# Designing an antibody Fv against a high-potential iron-sulfur protein

A phenylalanine in a surface loop is the most distinctive residue of this site on the high-potential iron-sulfur protein of Halochromatium salexigens. Leucines, prolines, small polar residues and two basic side chains share the site with it.

Target sequence: QDLPHVDPATDPTAQALKYSEDAANADRAAAARPGKPPEEQFCHNCQFVLADSGEWRPCSLFPGKAVHETGWCASWTLKAG

Starting Fv: VH: QVQLQESGPGLVKPSETLSLTCTVSGFSVSDSVWHWVRQAPGKGLEWLGVIFPNGGAIYNTPFTSRLTISVDTSKNQFSLKLSSVTAADTAVYYCARLDRVALEHWGQGTLVTVSS VL: EIVLTQSPDFQSVTPKEKVTITCRASQSIYRNLHWYQQKPDQSPKLLIKHGSELASGIPSRFSGSGSGTDFTLTINSLEAEDAATYYCQQNNQYPFTFGQGTKLEIK

Predicted complex (target, then binder):
Amino acid sequence: QDLPHVDPATDPTAQALKYSEDAANADRAAAARPGKPPEEQFCHNCQFVLADSGEWRPCSLFPGKAVHETGWCASWTLKAG
Amino acid sequence: QVQLQESGPGLVKPSETLSLTCTVSGFSVSDSVWHWVRQAPGKGLEWLGVIFPNGGAIYNTPFTSRLTISVDTSKNQFSLKLSSVTAADTAVYYCARLDRVALEHWGQGTLVTVSS
Amino acid sequence: EIVLTQSPDFQSVTPKEKVTITCRASQSIYRNLHWYQQKPDQSPKLLIKHGSELASGIPSRFSGSGSGTDFTLTINSLEAEDAATYYCQQNNQYPFTFGQGTKLEIK
Repeated sequence: QDLPHVDPATDPTAQALKYSEDAANADRAAAARPGKPPEEQFCHNCQFVLADSGEWRPCSLFPGKAVHETGWCASWTLKAG
Repeated sequence: QVQLQESGPGLVKPSETLSLTCTVSGFSVSDSVWHWVRQAPGKGLEWLGVIFPNGGAIYNTPFTSRLTISVDTSKNQFSLKLSSVTAADTAVYYCARLDRVALEHWGQGTLVTVSS
Repeated sequence: EIVLTQSPDFQSVTPKEKVTITCRASQSIYRNLHWYQQKPDQSPKLLIKHGSELASGIPSRFSGSGSGTDFTLTINSLEAEDAATYYCQQNNQYPFTFGQGTKLEIK
């Protein structure tokens, strides 16, 4: 699927959610999202990411766009089940 | 099973703040993405804004100075406040939930009239 | 801001006929376009998502097509209950925008 990638520098949603393509560049500890230790939180294990494989994955928080699998944002939510 | 219901005053005086609440059942408000949309009488749909699980929000450009969307996780609700209203803000207001790619779940809507 | 322009604004239609409504985006939105039906005094109801995917519970006489800038909603054999206003909506970027609406009435 060839969705445009979220651009953290220009996308207003990315700015509001503090999205980073590389989770290591994000202050995950400050966000205190529950379910996993901050260093284990990534887009690839987030409830809102809509595909189980691929480097760039559709995400319902960024409709019409893809996030990087090792990225993160401040609305990270542990995938159920 | 997800149900949304708007509530709030149906009449608001000019220059005051319009305040509405959307009560969510069947789903946790902290685990999804919530929108407000309005429709002036006889007119089309107008997107107002969105709130995300972290409390971040994005507002449609004309509303950035007057609109606040917020979440109350203890009541499983999200809300809208629109300040400094005029007659142009008279509309039916809808809350909605983003499902995967589209606004699939909508409240029934509540008419707010701005009048003296 | 992405502007969506629907055509026609209004159409009076006969039952059993095929109806086509178009939506044109001011820039490419890929397949990030959705269609809603709204009957008088009711909330919008999702019909088609992601350009062509039929929403749950929607009759198969409804279909959607297109990508990029040009999208079409088709009702292949109109029923009386399909009298409503139809809106396209893009979610390619914020702010989300709707088309101006197309009102269908039964002759």

Nothing here has been measured in a laboratory: the structures and the effects on binding are all computed predictions. Residues are numbered sequentially along each chain, rather than by an antibody scheme. Each step changes the best design so far, called the reference, and is compared with it.

Step 1. Light-chain N92Y replaces a CDR-L3 asparagine that only grazes target P63 and G64. The variant is about level with the reference and is not kept. The tyrosine rests against G64, but this added contact seems to be worth little.

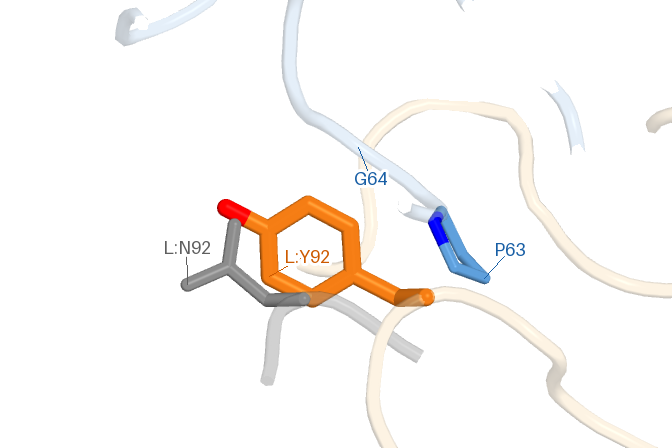
Light-chain N92Y beside target P63 and G64, with the old side chain gray, the new one orange and target residues blue. These views use one predicted model apiece and draw its polar contacts as dashes; only those that persist from model to model count as bonds in the text.

Step 2. Heavy-chain N54M and A57F alter CDR-H2, where the asparagine lies against target A74 and the alanine has no steady partner. By the score, the pair is inferior. Methionine keeps A74 and reaches target R33, while phenylalanine finds nothing to hold and light-chain F96 loses target P63. Either lost polarity or unused bulk could be responsible.

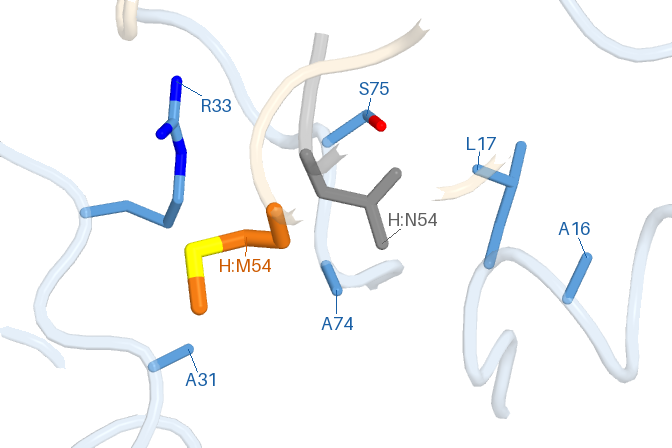
Heavy-chain N54M near target A16, R33 and A74.

Step 3. Heavy-chain D31T and A57M accompany light-chain Y94S. The CDR-H1 aspartate brushes target Q47 and T77, the alanine has no steady contact, and the tyrosine covers target P63. This design is inferior by the score. The pose shifts, threonine's backbone hydrogen-bonds to Q47, methionine skims target A16, and serine leaves P63. Aromatic rings suit proline, so removing one is a plausible cost, though it is not isolated.

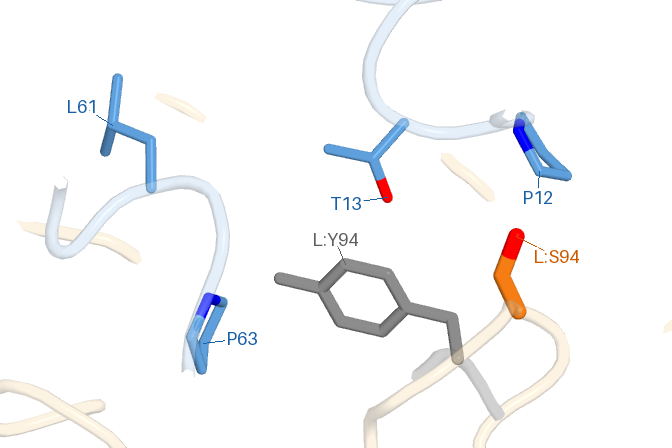
Light-chain Y94S with target P12, T13, L61 and P63.

Step 4. Heavy-chain I58L changes a CDR-H2 residue resting on target T13. The result is inferior by the score. Leucine meets target A16 instead, and in the shifted pose heavy-chain P53 loses its packing with target S75, as does light-chain F96 with target P63. Moving a single branch point apparently disturbs the fit in this background.

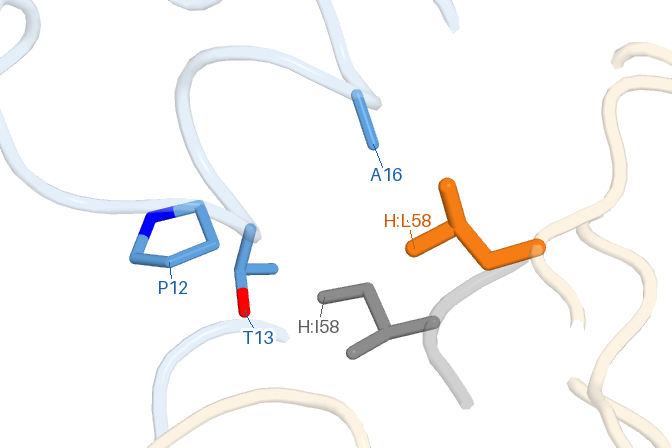
Heavy-chain I58L beside target P12, T13 and A16.

Step 5. Heavy-chain P53R replaces a proline touching target S75, and light-chain Y30S replaces a CDR-L1 tyrosine without steady contact. The score is essentially unchanged, so the reference stands. Arginine hydrogen-bonds to target T77 and the backbone of S75 and W76, but also presses against target R33. Repulsion between the two positive charges may cancel the new bonds.

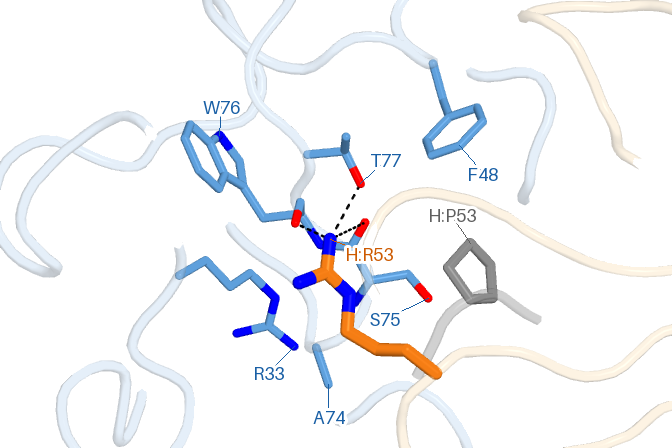
Heavy-chain P53R among target R33, S75, W76 and T77.

Step 6. Heavy-chain P53Y, I58L and R100K replace residues lying against target S75, T13 and L50, respectively. The combination is far inferior by the score. No reliable pose emerges, so contacts cannot say which change does the damage.

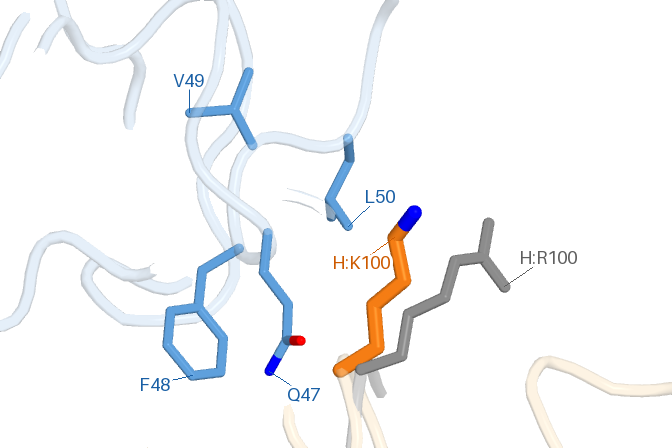
Heavy-chain R100K near target Q47 to L50, with the old binder laid onto the new pose.

Step 7. Heavy-chain P53L and V101E come with light-chain Q93G. Of the old residues, only the proline has a steady partner, target S75. Slightly superior by the score, this design becomes the reference. Leucine lies against target R33 and S75, glutamate meets target L50, and glycine grazes target P63. Leucine's backbone also hydrogen-bonds to S75, perhaps helped by the amide hydrogen that proline lacks, but no single change can claim the gain.

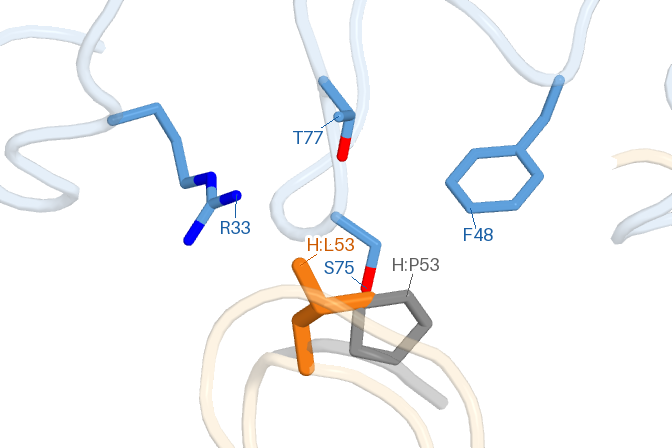
Heavy-chain P53L with target R33, F48, S75 and T77.

Step 8. Heavy-chain E101V restores valine in CDR-H3, where glutamate touches target L50. The two designs are roughly tied, and glutamate stays. Valine touches L50 too, so the charge seems dispensable, and the previous gain more likely comes from the other two changes.

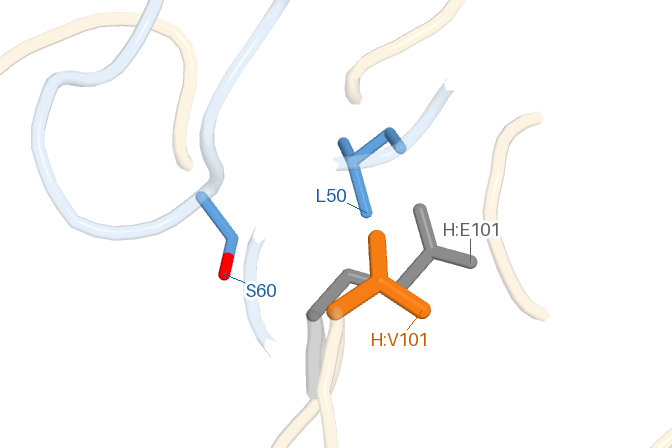
Heavy-chain E101V beside target L50 and S60.

Step 9. Heavy-chain F52N replaces a CDR-H2 ring nestled against target T13, L17 and L61. By the score it is far inferior, and the complex cannot be placed with confidence. A small polar amide is probably a poor substitute for a ring covering two leucines.

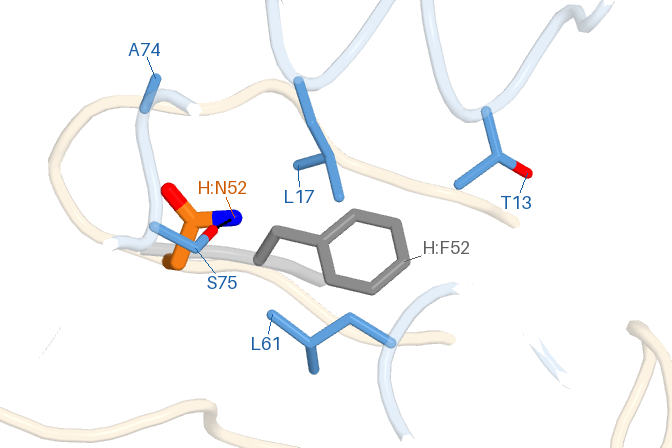
Heavy-chain F52N with target T13, L17 and L61.

Step 10. Heavy-chain G56A and I58L change residues that only skim target A16 and T13, respectively. The pair is superior by the score and is carried forward. Alanine now sits against A16 and leucine against T13, suggesting a closer fit to the target helix. Since I58L alone is inferior in step 4, its value may depend on the alanine or on the changes from step 7.

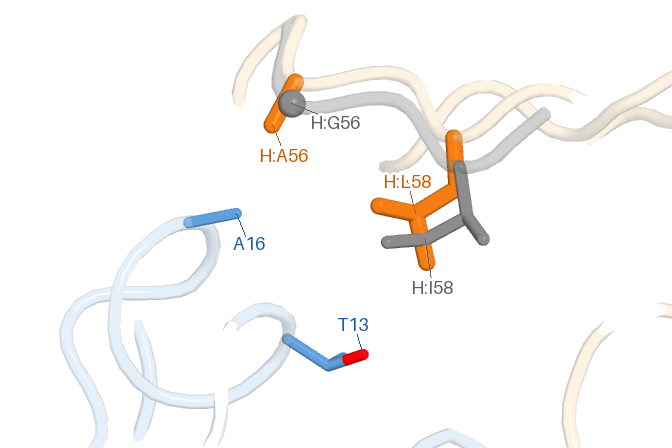
Heavy-chain G56A and I58L beside target T13 and A16.

Step 11. Heavy-chain L98T shortens a CDR-H3 side chain that leans on F48, the target's loop phenylalanine. The variant proves inferior by the score. Threonine makes no steady contact, probably being too short and polar to partner that ring.

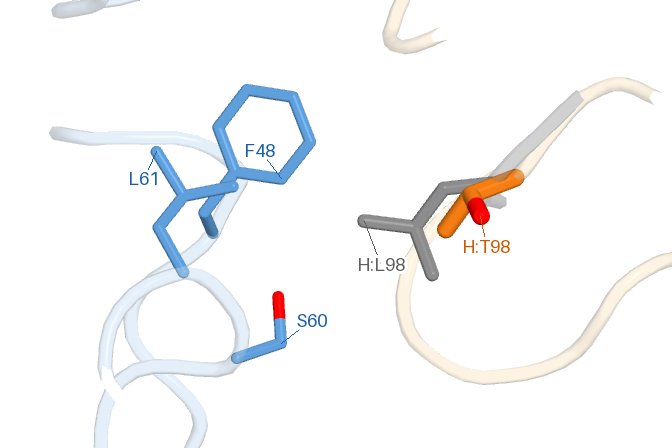
Heavy-chain L98T near target F48, S60 and L61.

Step 12. Heavy-chain L58Y, R100Q and E101T come together. The leucine touches target T13 and the glutamate target L50, while the arginine lies along target Q47 and L50 and hydrogen-bonds to the backbone of Q47 and V49. The trio is inferior by the score. Threonine keeps L50, but tyrosine hardly reaches T13, and glutamine loses the V49 bond and arginine's packing. Either loss could explain the result.

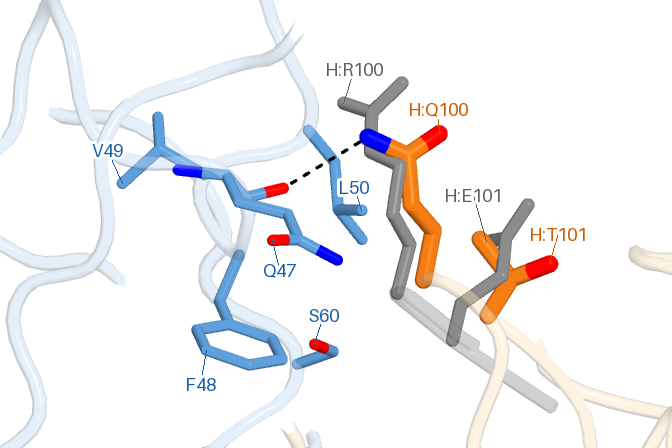
Heavy-chain R100Q and E101T with target Q47 to L50 and S60.

Step 13. Heavy-chain G55E adds a side chain at a CDR-H2 position with no steady target contact. It is superior by the score and joins the reference. Glutamate has no steady partner either, so the contacts do not explain the gain.

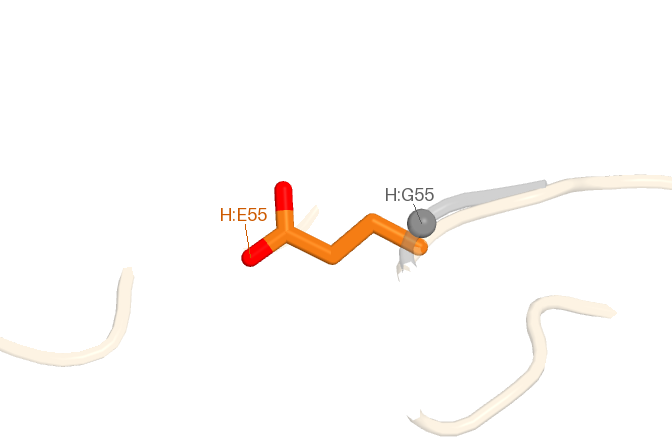
Heavy-chain G55E, with no target residue near enough to draw.

Step 14. Heavy-chain D31E lengthens an aspartate that grazes target Q47, and light-chain Y30S removes a ring now resting on target Q1. By the score the pair is superior, and both are kept. Glutamate lightly touches target R33 and P34, while serine has no steady contact. Bringing an acid toward R33 may help, although the two effects cannot be separated.

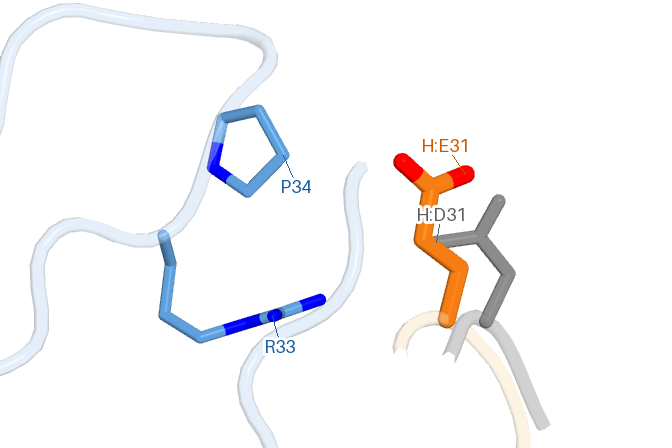
Heavy-chain D31E beside target R33 and P34.

Step 15. Heavy-chain E101W puts a large ring where glutamate meets target L50. The outcome is slightly inferior by the score. Tryptophan keeps L50, but heavy-chain L98 leaves target F48, and heavy-chain R100 loses its bonds to the backbone of target Q47 and V49. The bulk seems to unsettle its neighbours.

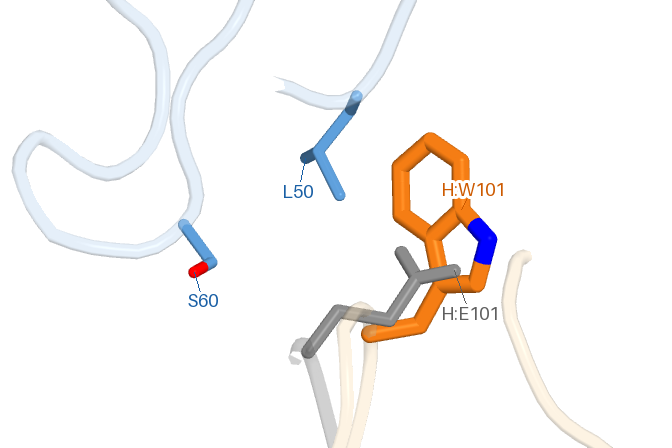
Heavy-chain E101W near target L50 and S60.

Step 16. Heavy-chain R100D reverses the charge of the residue bonded to target Q47 and V49. Light-chain Y94W enlarges a ring that touches target L61 and P63 and hydrogen-bonds to the L61 backbone. Together they are inferior by the score. Tryptophan retains that bond and P63, whereas aspartate loses all steady contact. R100D is the likelier cause, since a short carboxylate cannot donate hydrogen bonds to backbone carbonyls.

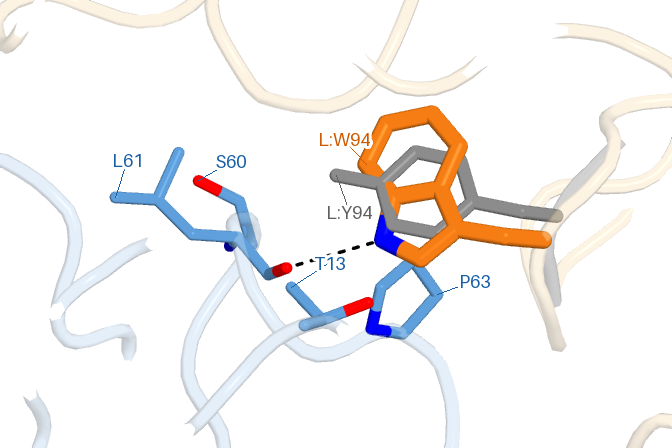
Light-chain Y94W with target T13, S60, L61 and P63.

Step 17. Light-chain F96Y adds a hydroxyl to a CDR-L3 ring lying on target P63. The change is superior by the score and is adopted. Tyrosine only brushes target S60 and P63, and heavy-chain L53 loses target F48, so the contacts offer no clear reason.

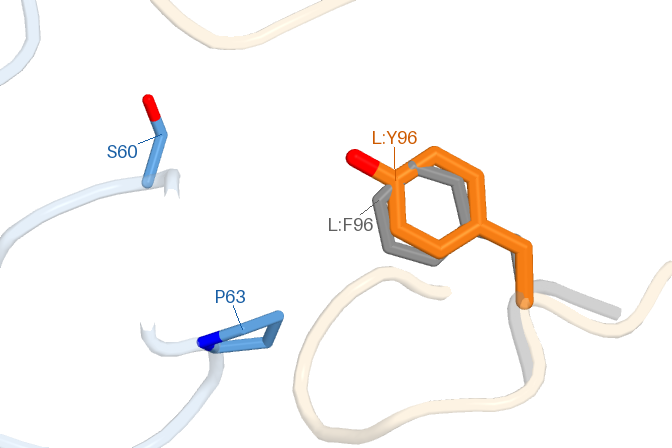
Light-chain F96Y beside target S60 and P63.

The design from step 17 is the best overall, far superior to the start by the score, and its interface is confidently predicted. It carries heavy-chain D31E, P53L, G55E, G56A, I58L and V101E, with light-chain Y30S, Q93G and F96Y.

Final Fv: VH: QVQLQESGPGLVKPSETLSLTCTVSGFSVSESVWHWVRQAPGKGLEWLGVIFLNEAALYNTPFTSRLTISVDTSKNQFSLKLSSVTAADTAVYYCARLDREALEHWGQGTLVTVSS VL: EIVLTQSPDFQSVTPKEKVTITCRASQSISRNLHWYQQKPDQSPKLLIKHGSELASGIPSRFSGSGSGTDFTLTINSLEAEDAATYYCQQNNGYPYTFGQGTKLEIK

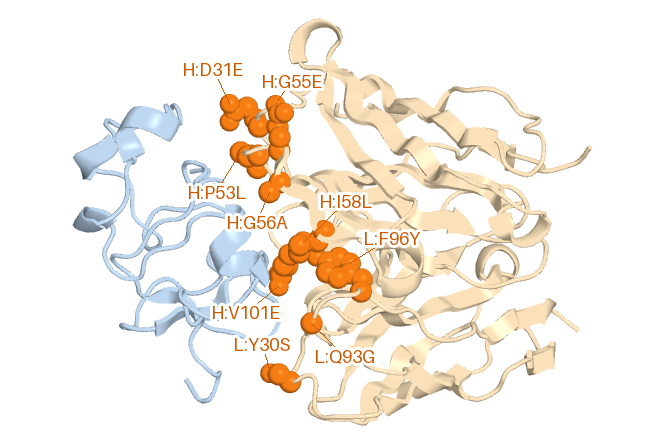
The final complex, with the target pale blue, the binder pale orange and side chains that differ from the start as orange spheres.

The predictions favor a nonpolar centre for this interface: an aromatic ring at heavy-chain 52 against target L17 and L61, with heavy-chain V33 and L98 against target F48. In CDR-H2 they favor leucine at 53 beside target R33 and S75, asparagine at 54 bonding to the backbone of target A16, and alanine at 56 together with leucine at 58 along the helix.

Around that centre they favor hydrogen bonds to the target backbone, from heavy-chain R100 to Q47 and V49, and from light-chain Y94 to L61, with its ring on target P63. Heavy-chain E31 forms a salt bridge with target R33 in the final model. Heavy-chain E55 and light-chain Y96 are also favored, for reasons the contacts leave open.

The clearest things to avoid are small polar residues at heavy-chain 52 and 98 and, more mildly, tryptophan at heavy-chain 101. The predictions also favor keeping heavy-chain R100 and light-chain Y94: every design replacing either is inferior, though each carries other changes too.